Researcher: The target is UPF0225 protein SAMN05660964_00975, from Thiotrichales: MSHCPCGSAQTYNQCCRMYHDGKTAPTAEALMRSRYSAYVLRNGAYLHRSWHSSTRPNKKSLLQLPSTDWLGLEIVRTEQGGEQDTQGIVEFIARYREGEQVGELHETSRFVKEGGKWFYVDGLAPP

The starting design is a 94-residue minibinder: HHDEIDRLAIRIKDAYFDADEETLAARLRPALGEAVDFLDRNAPGALENPGGVENAELRGFARSVRDTIRAVDAGKSKEDISPLMDRLWRFRPP

Backbone model:
Amino acid sequence: MSHCPCGSAQTYNQCCRMYHDGKTAPTAEALMRSRYSAYVLRNGAYLHRSWHSSTRPNKKSLLQLPSTDWLGLEIVRTEQGGEQDTQGIVEFIARYREGEQVGELHETSRFVKEGGKWFYVDGLAPP
Amino acid sequence: HHDEIDRLAIRIKDAYFDADEETLAARLRPALGEAVDFLDRNAPGALENPGGVENAELRGFARSVRDTIRAVDAGKSKEDISPLMDRLWRFRPP
């Protein structure tokens, strides 16, 4: 049984696949995890449709994602982003291998809920 | 600066992927120009000497912008420039 790329204890089929297949993510954290899995699987279509239109790259860019050796995702904290919220913050660290070195993406990501669906907006700089 | 670098990187990548070989330079130069303006304001001298920039995110971005400008000026193909676009991704998307 393969675990979900997002680092949950569930398999991909029991975790992020349902969102990639069309189920609406119920929280900002669930969306963040599903988007990380989409980067691992190079699912650019999912990244495009889960990206808020105000900040979204062109579809061509997302269908041409590089092959990145992602090593894992750590959720550091969340702020709002629950089922009853319309805004959410997820701070995370994602690690990747590039050659013989390990890089980190440490971001505080902003999410908004519109029309019943969560969207990734952008990364926030610290106040 | 993280969100501004991310926005600029996206614009460069969008210009690259939307272009064909005939339009590559024309599409990339405006996006690269915006990145140059940003770097001149926030990391003066970075394009000439990215290694002298202490902030790692700004240093990596400056290096990528400089290398992309050089490749465009040298008339490199989309295939030759593709690895430079890959480097822009590793600093931005979740």
């Amino acid at each position: 049984m393969s675990h979900c790329p997002c680092g949950s204890a569930q398999t991909y089929n029991q975790c992020c696949r349902m969102y990639h297949d069309g189920k609406t993510a119920p929280t900002a954290e669930a969306l963040m995890r599903s988007r990380y899995s989409a980067y691992v699987l190079r699912n650019g279509a999912y990244l495009h449709r889960s990206w808020h239109s105000s900040t979204r790259p062109n579809k061509k860019s997302l269908l041409q994602l590089p092959s990145t050796d992602w090593l894992g995702l750590e959720i550091v904290r969340t702020e709002q982003g629950g089922e009853q919220d319309t805004q959410g913050i997820v701070e995370f660290i994602a690690r990747y291998r590039e050659g013989e070195q390990v890089g980190e993406l440490h971001e505080t990501s902003r999410f908004v809920k519109e029309g019943g669906k969560w969207f990734y907006v952008d990364g926030l700089a610290p106040p | 600066h993280h969100d501004e670098i991310d926005r600029l990187a996206i614009r460069i990548k969008d210009a690259y992927f939307d272009a064909d070989e005939e339009t590559l330079a024309a599409r990339l130069r405006p996006a690269l120009g915006e990145a140059v303006d940003f770097l001149d304001r926030n990391a003066p001298g970075a394009l000439e000497n990215p290694g002298g920039v202490e902030n790692a995110e700004l240093r990596g971005f400056a290096r990528s912008v400089r290398d992309t400008i050089r490749a465009v000026d040298a008339g490199k193909s989309k295939e030759d420039i593709s690895p430079l676009m890959d480097r822009l991704w590793r600093f931005r998307p979740p």

Where do they meet?

Modeller: Binder helix 1 runs from target E107 and G123 to the stretch between P57 and Q64. Helix 4 lies against target L62, L65 and P66 and reaches E98, while the binder's tail meets target Y39 and F92. All structures and binding outcomes here come from computation, not experiment.

Researcher: Each trial is compared with the incumbent, the best design so far. What does binder change D3R do?

Modeller: D3 only grazes target G123. The change is a predicted gain and is kept. R3 rests against target D122 and forms a salt bridge, which probably outweighs repulsion from nearby target R110.

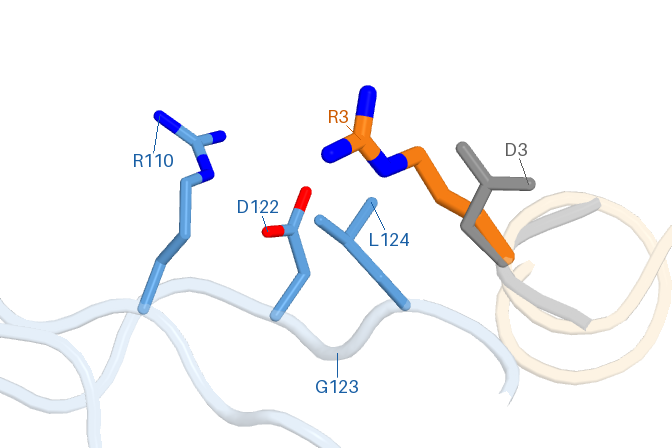
D3R, with the old side chain gray, the new one orange, and target R110, D122, G123 and L124 blue. The close-ups each come from a single predicted structure, whose polar contacts are dashed; the description keeps to bonds found in a majority of the models.

Researcher: And H2Y with D14Q?

Modeller: H2 hydrogen-bonds to target E107 and touches G123 through A125. D14 lies against target P57 and hydrogen-bonds to S61 and the N58 backbone. The pair is a large predicted loss and is dropped. No reliable pose emerges, and neither change can be blamed alone.

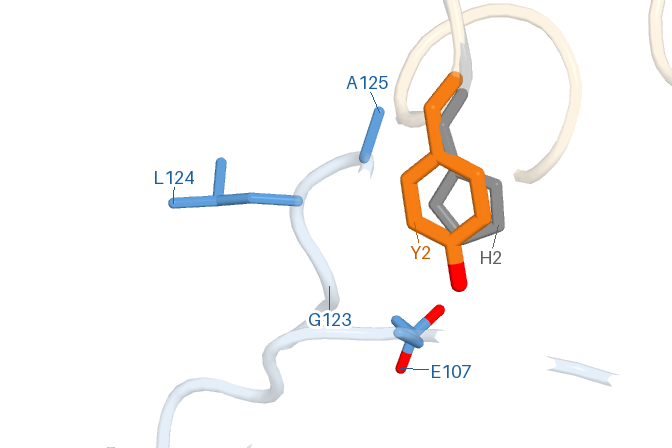
H2Y overlaid on the earlier pose, beside target E107, G123, L124 and A125.

Researcher: What about D18L with R90K?

Modeller: D18 hydrogen-bonds to target N58, and R90 forms a salt bridge with target E98. This is a far poorer predicted binder, with no dependable placement. Leucine cannot make that hydrogen bond and lysine has less reach, so either could contribute.

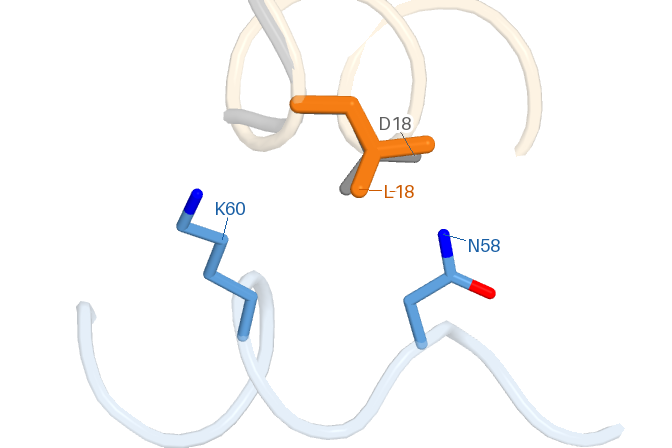
D18L overlaid on the earlier pose, near target N58 and K60.

Researcher: How does I10F fare?

Modeller: I10 sits against target P57. Phenylalanine is expected to reduce affinity sharply, so isoleucine stays. The pose is uncertain, but the ring may be too bulky here.

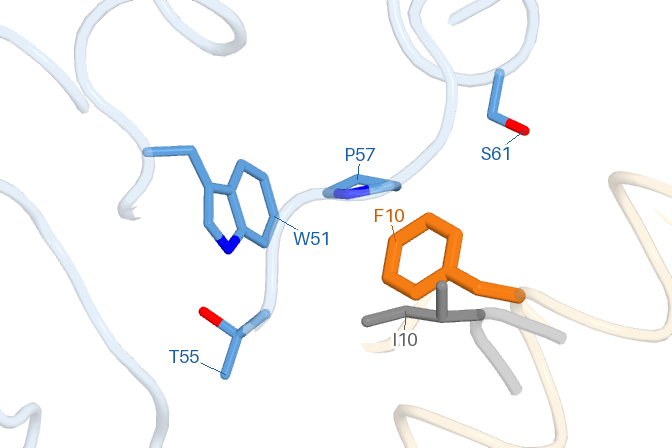
I10F among target W51, T55, P57 and S61.

Researcher: And D14S with P94L?

Modeller: D14 bonds to target N58 and S61, while P94 nestles among target Y36, Y39, F92 and L105. Together they bring a large predicted loss and are discarded. Without a trustworthy pose, the cause could lie at either site or both.

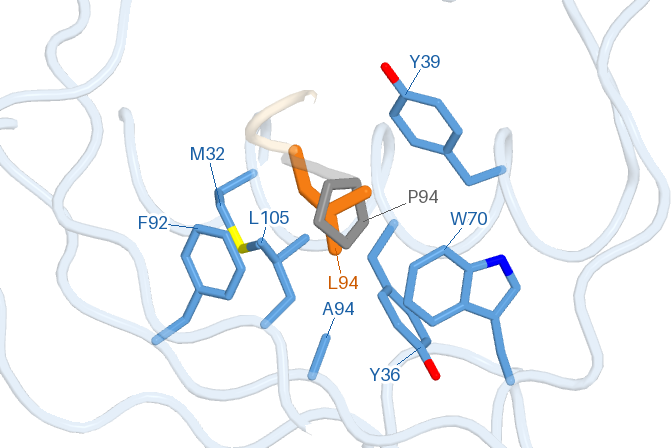
P94L with target residues including Y36, Y39, F92 and L105.

Researcher: What happens with S82R?

Modeller: S82, on helix 4, has no stable contact with the target. The variant is a better predicted binder and becomes the incumbent. R82 hydrogen-bonds to the target Q64 backbone, the pose shifts, and binder P94 picks up target V102 and G103. Arginine plausibly spans a gap that serine cannot.

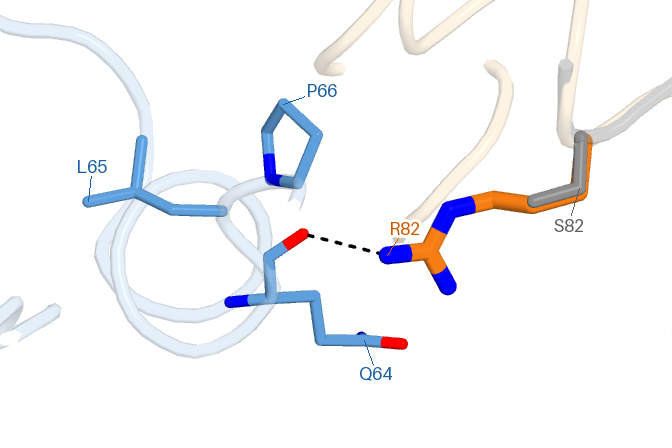
S82R beside target Q64, L65 and P66.

Researcher: And R82E at the same position?

Modeller: R82 holds that bond to target Q64. Glutamate is expected to reduce affinity greatly, so arginine remains. E82 finds no lasting partner, and the new tail contacts disappear. Its inability to donate a hydrogen bond to a backbone carbonyl may be part of the reason.

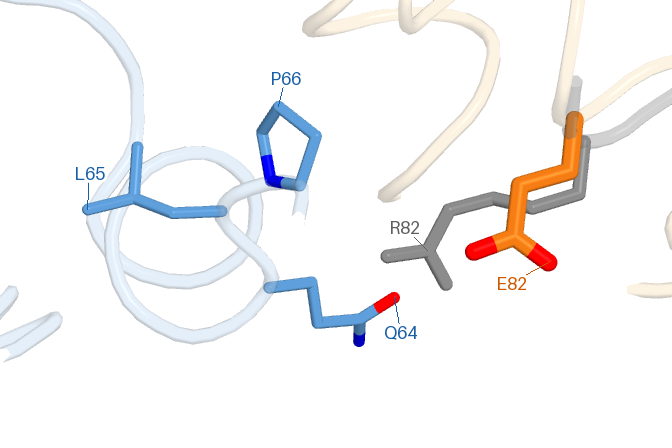
R82E beside target Q64, L65 and P66.

Researcher: What does F17T do?

Modeller: F17, on helix 1, covers target K60, S61 and Q64. The change is a predicted loss and is set aside. T17 touches and hydrogen-bonds to target K60 and S61 but leaves Q64, and binder P94 loses target V102 and G103. In this pose, the new bonds apparently do not repay the lost packing.

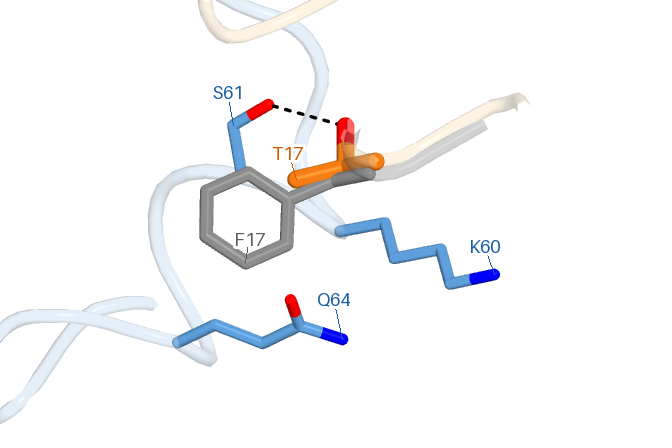
F17T with target K60, S61 and Q64.

Researcher: How about D6K with R92I?

Modeller: D6, on helix 1, sits near the like charge of target E107. R92, in the tail, bonds through its backbone to target Y96. The pair is expected to enhance affinity, and both are carried forward. The pose shifts: K6 forms a salt bridge with target E107 and a hydrogen bond with Y120, while I92 meets target W51. Turning repulsion into attraction and adding hydrophobic contact could both help, but their shares cannot be separated.

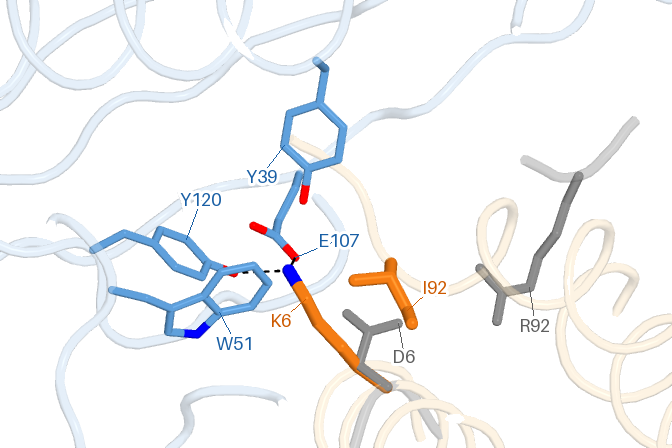
R92I and D6K, with the old binder overlaid on the new pose, near target Y39, W51, E107 and Y120.

Researcher: And P94D?

Modeller: P94 now contacts target Y36, Y39, W70, F92, A94 and L105. Aspartate makes a far poorer predicted binder, so proline stays. D94 forms a salt bridge with target R35 and hydrogen bonds with Y39 and S109, but these seem a poor exchange for filling a largely aromatic pocket.

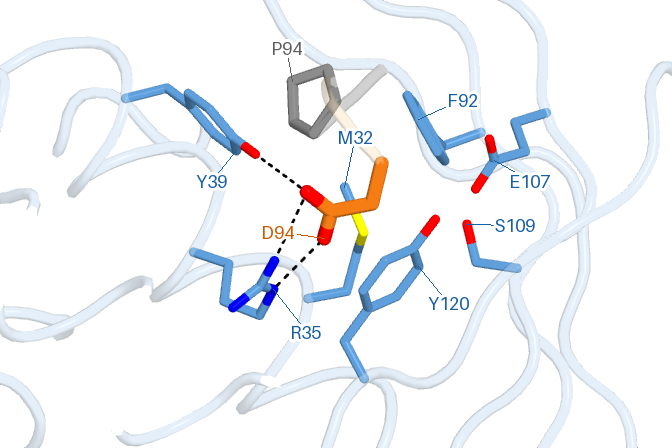
P94D with target residues including R35, Y39, S109 and Y120.

Researcher: What about W89T?

Modeller: W89, on helix 4, spans target Y39, L62, L65 and P66. Predicted binding is about unchanged, and the incumbent stands. T89 retains only target P66. The contacts do not explain why losing so much packing costs so little.

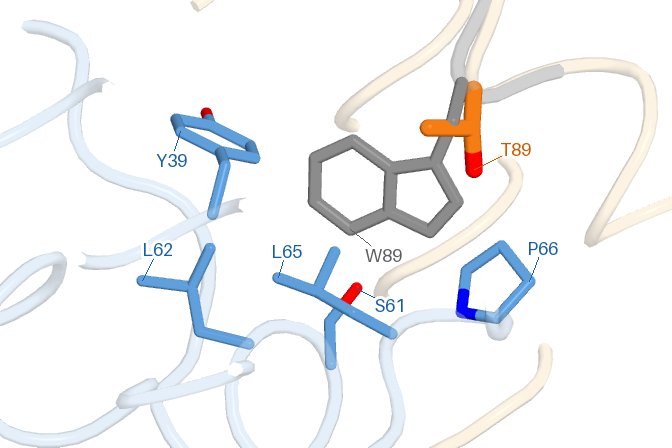
W89T with target Y39, S61, L62, L65 and P66.

Researcher: And D14V?

Modeller: D14 touches target P57 and N58, hydrogen-bonding to the latter's backbone. Valine brings a large predicted loss and is rejected. It still touches target N58 but cannot make the bond, and contacts rearrange elsewhere. With the earlier glutamine and serine variants, though both had partner changes, this suggests aspartate's particular length and polarity matter.

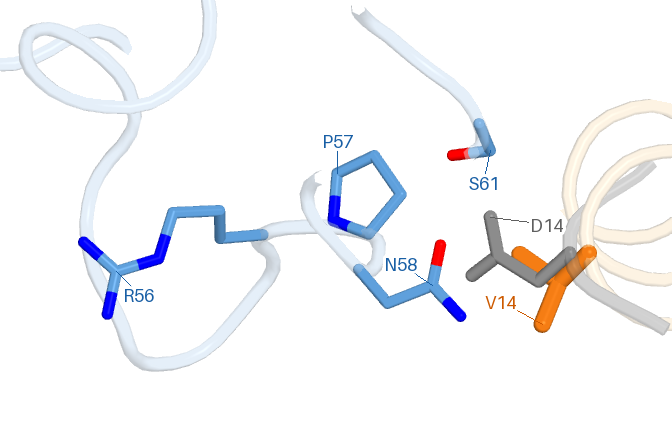
D14V beside target R56, P57, N58 and S61.

Researcher: What does F17T do on the present incumbent?

Modeller: F17 still lies over target K60, S61 and Q64. This time the change is a predicted gain and is kept. T17 hydrogen-bonds to target S61 and Q64. Binder K13 also bonds to target Q64, and binder D14 regains target S61, although binder R82 loses its bond. The pose that came with D6K and R92I may let a small polar residue complete this network.

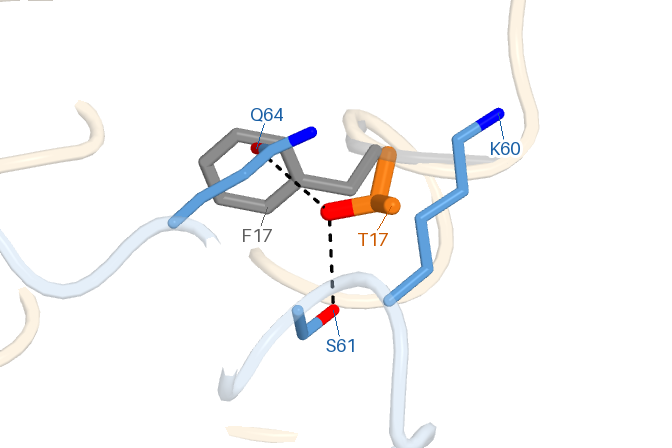
F17T against target K60, S61 and Q64.

Researcher: How does I10T compare?

Modeller: I10 still rests on target P57. Threonine is expected to reduce affinity markedly and is dropped. T10 keeps that contact, but binder K13 and T17 lose their bonds to target Q64. Taken with I10F, this suggests the position needs both hydrophobicity and moderate size.

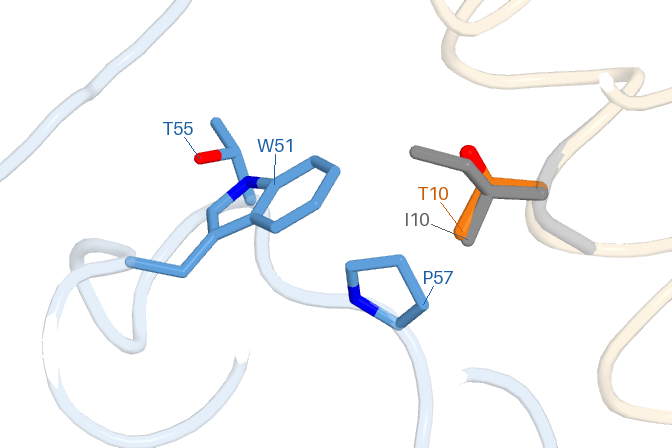
I10T near target W51, T55 and P57.

Researcher: And K13V with P93M?

Modeller: K13 touches target S61 and bonds to Q64. P93 bonds through its backbone to target Y39 and contacts F92, L105 and E107. Expected affinity is roughly level, so neither is adopted. V13 only brushes target S61, while M93 lies against target Y39, P66 and W70. New packing may offset what is lost.

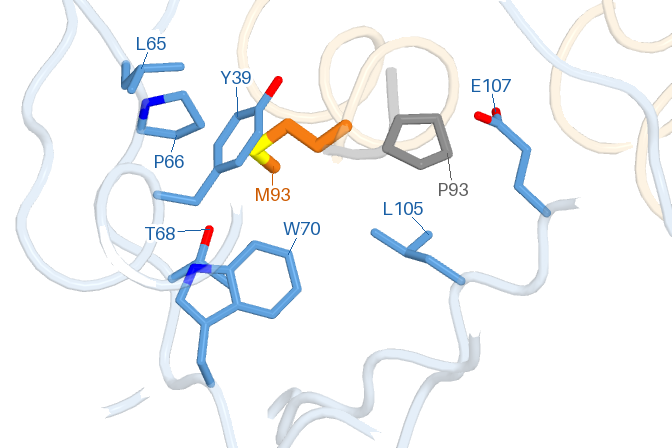
P93M with target residues including Y39, P66, W70 and L105.

Researcher: What about K13I with R90P?

Modeller: K13 has those same contacts, and R90 hydrogen-bonds to target Y96 and pairs with E98. The variant is a comparable predicted binder, leaving the incumbent in place. I13 scarcely reaches target S61, and P90 just skims target Y96 and L105. The contacts offer no clear reason for this tolerance.

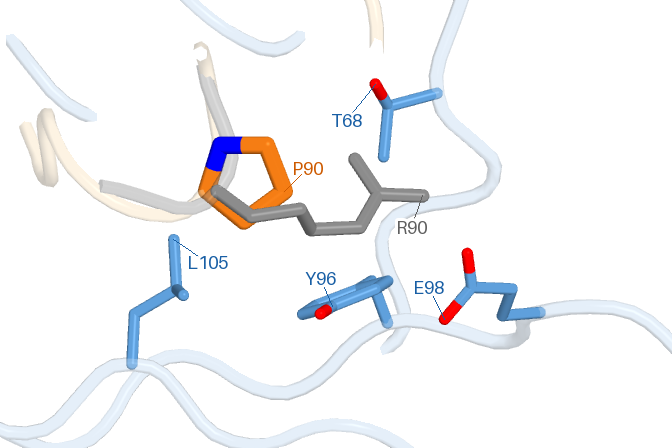
R90P near target T68, Y96, E98 and L105.

Researcher: And K6I?

Modeller: K6 pairs with target E107 and bonds to Y120. The predicted loss is large, so lysine stays. I6 makes only glancing contact with target E107 and G123. With the earlier aspartate, this points to a preference for a long, positive side chain.

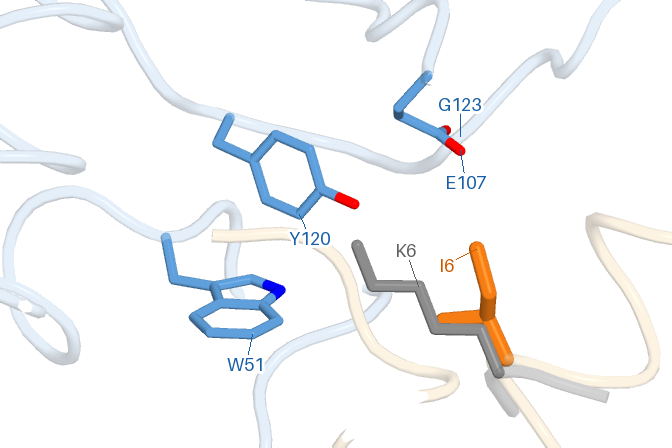
K6I among target W51, E107, Y120 and G123.

Researcher: Which design is best overall?

Modeller: The incumbent carrying D3R, D6K, F17T, S82R and R92I is a far better predicted binder than the start, with a confidently modelled interface: HHREIKRLAIRIKDAYTDADEETLAARLRPALGEAVDFLDRNAPGALENPGGVENAELRGFARSVRDTIRAVDAGKSKEDIRPLMDRLWRFIPP

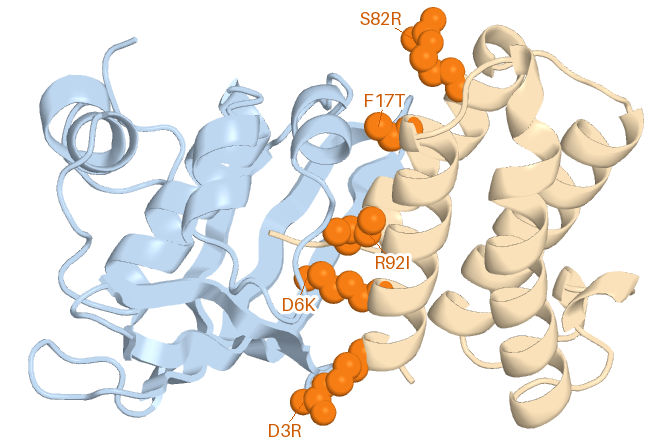
The final complex, with the target pale blue, the binder pale orange and side chains that differ from the start as orange spheres.

Researcher: What does this target want from a binder?

Modeller: Along binder helix 1, the predictions favor positive residues at 3 and 6, facing target D122 and E107, isoleucine at 10 against target P57, and aspartate at 14 for target N58 and S61. Threonine at 17 is favored only in the background containing K6 and I92.

At the binder's other end, they favor proline at 94 among target Y36, Y39 and F92. Arginine is preferred at 82, although its hydrogen bond is absent from the final model. Isoleucine at 92 meets target W51, but its own contribution is not isolated. Binder positions 13, 89, 90 and 93 tolerate some substitutions despite their contacts.

The predictions argue against acidic residues at binder positions 82 and 94, phenylalanine or threonine at 10, and hydrophobic replacements for K6 or D14.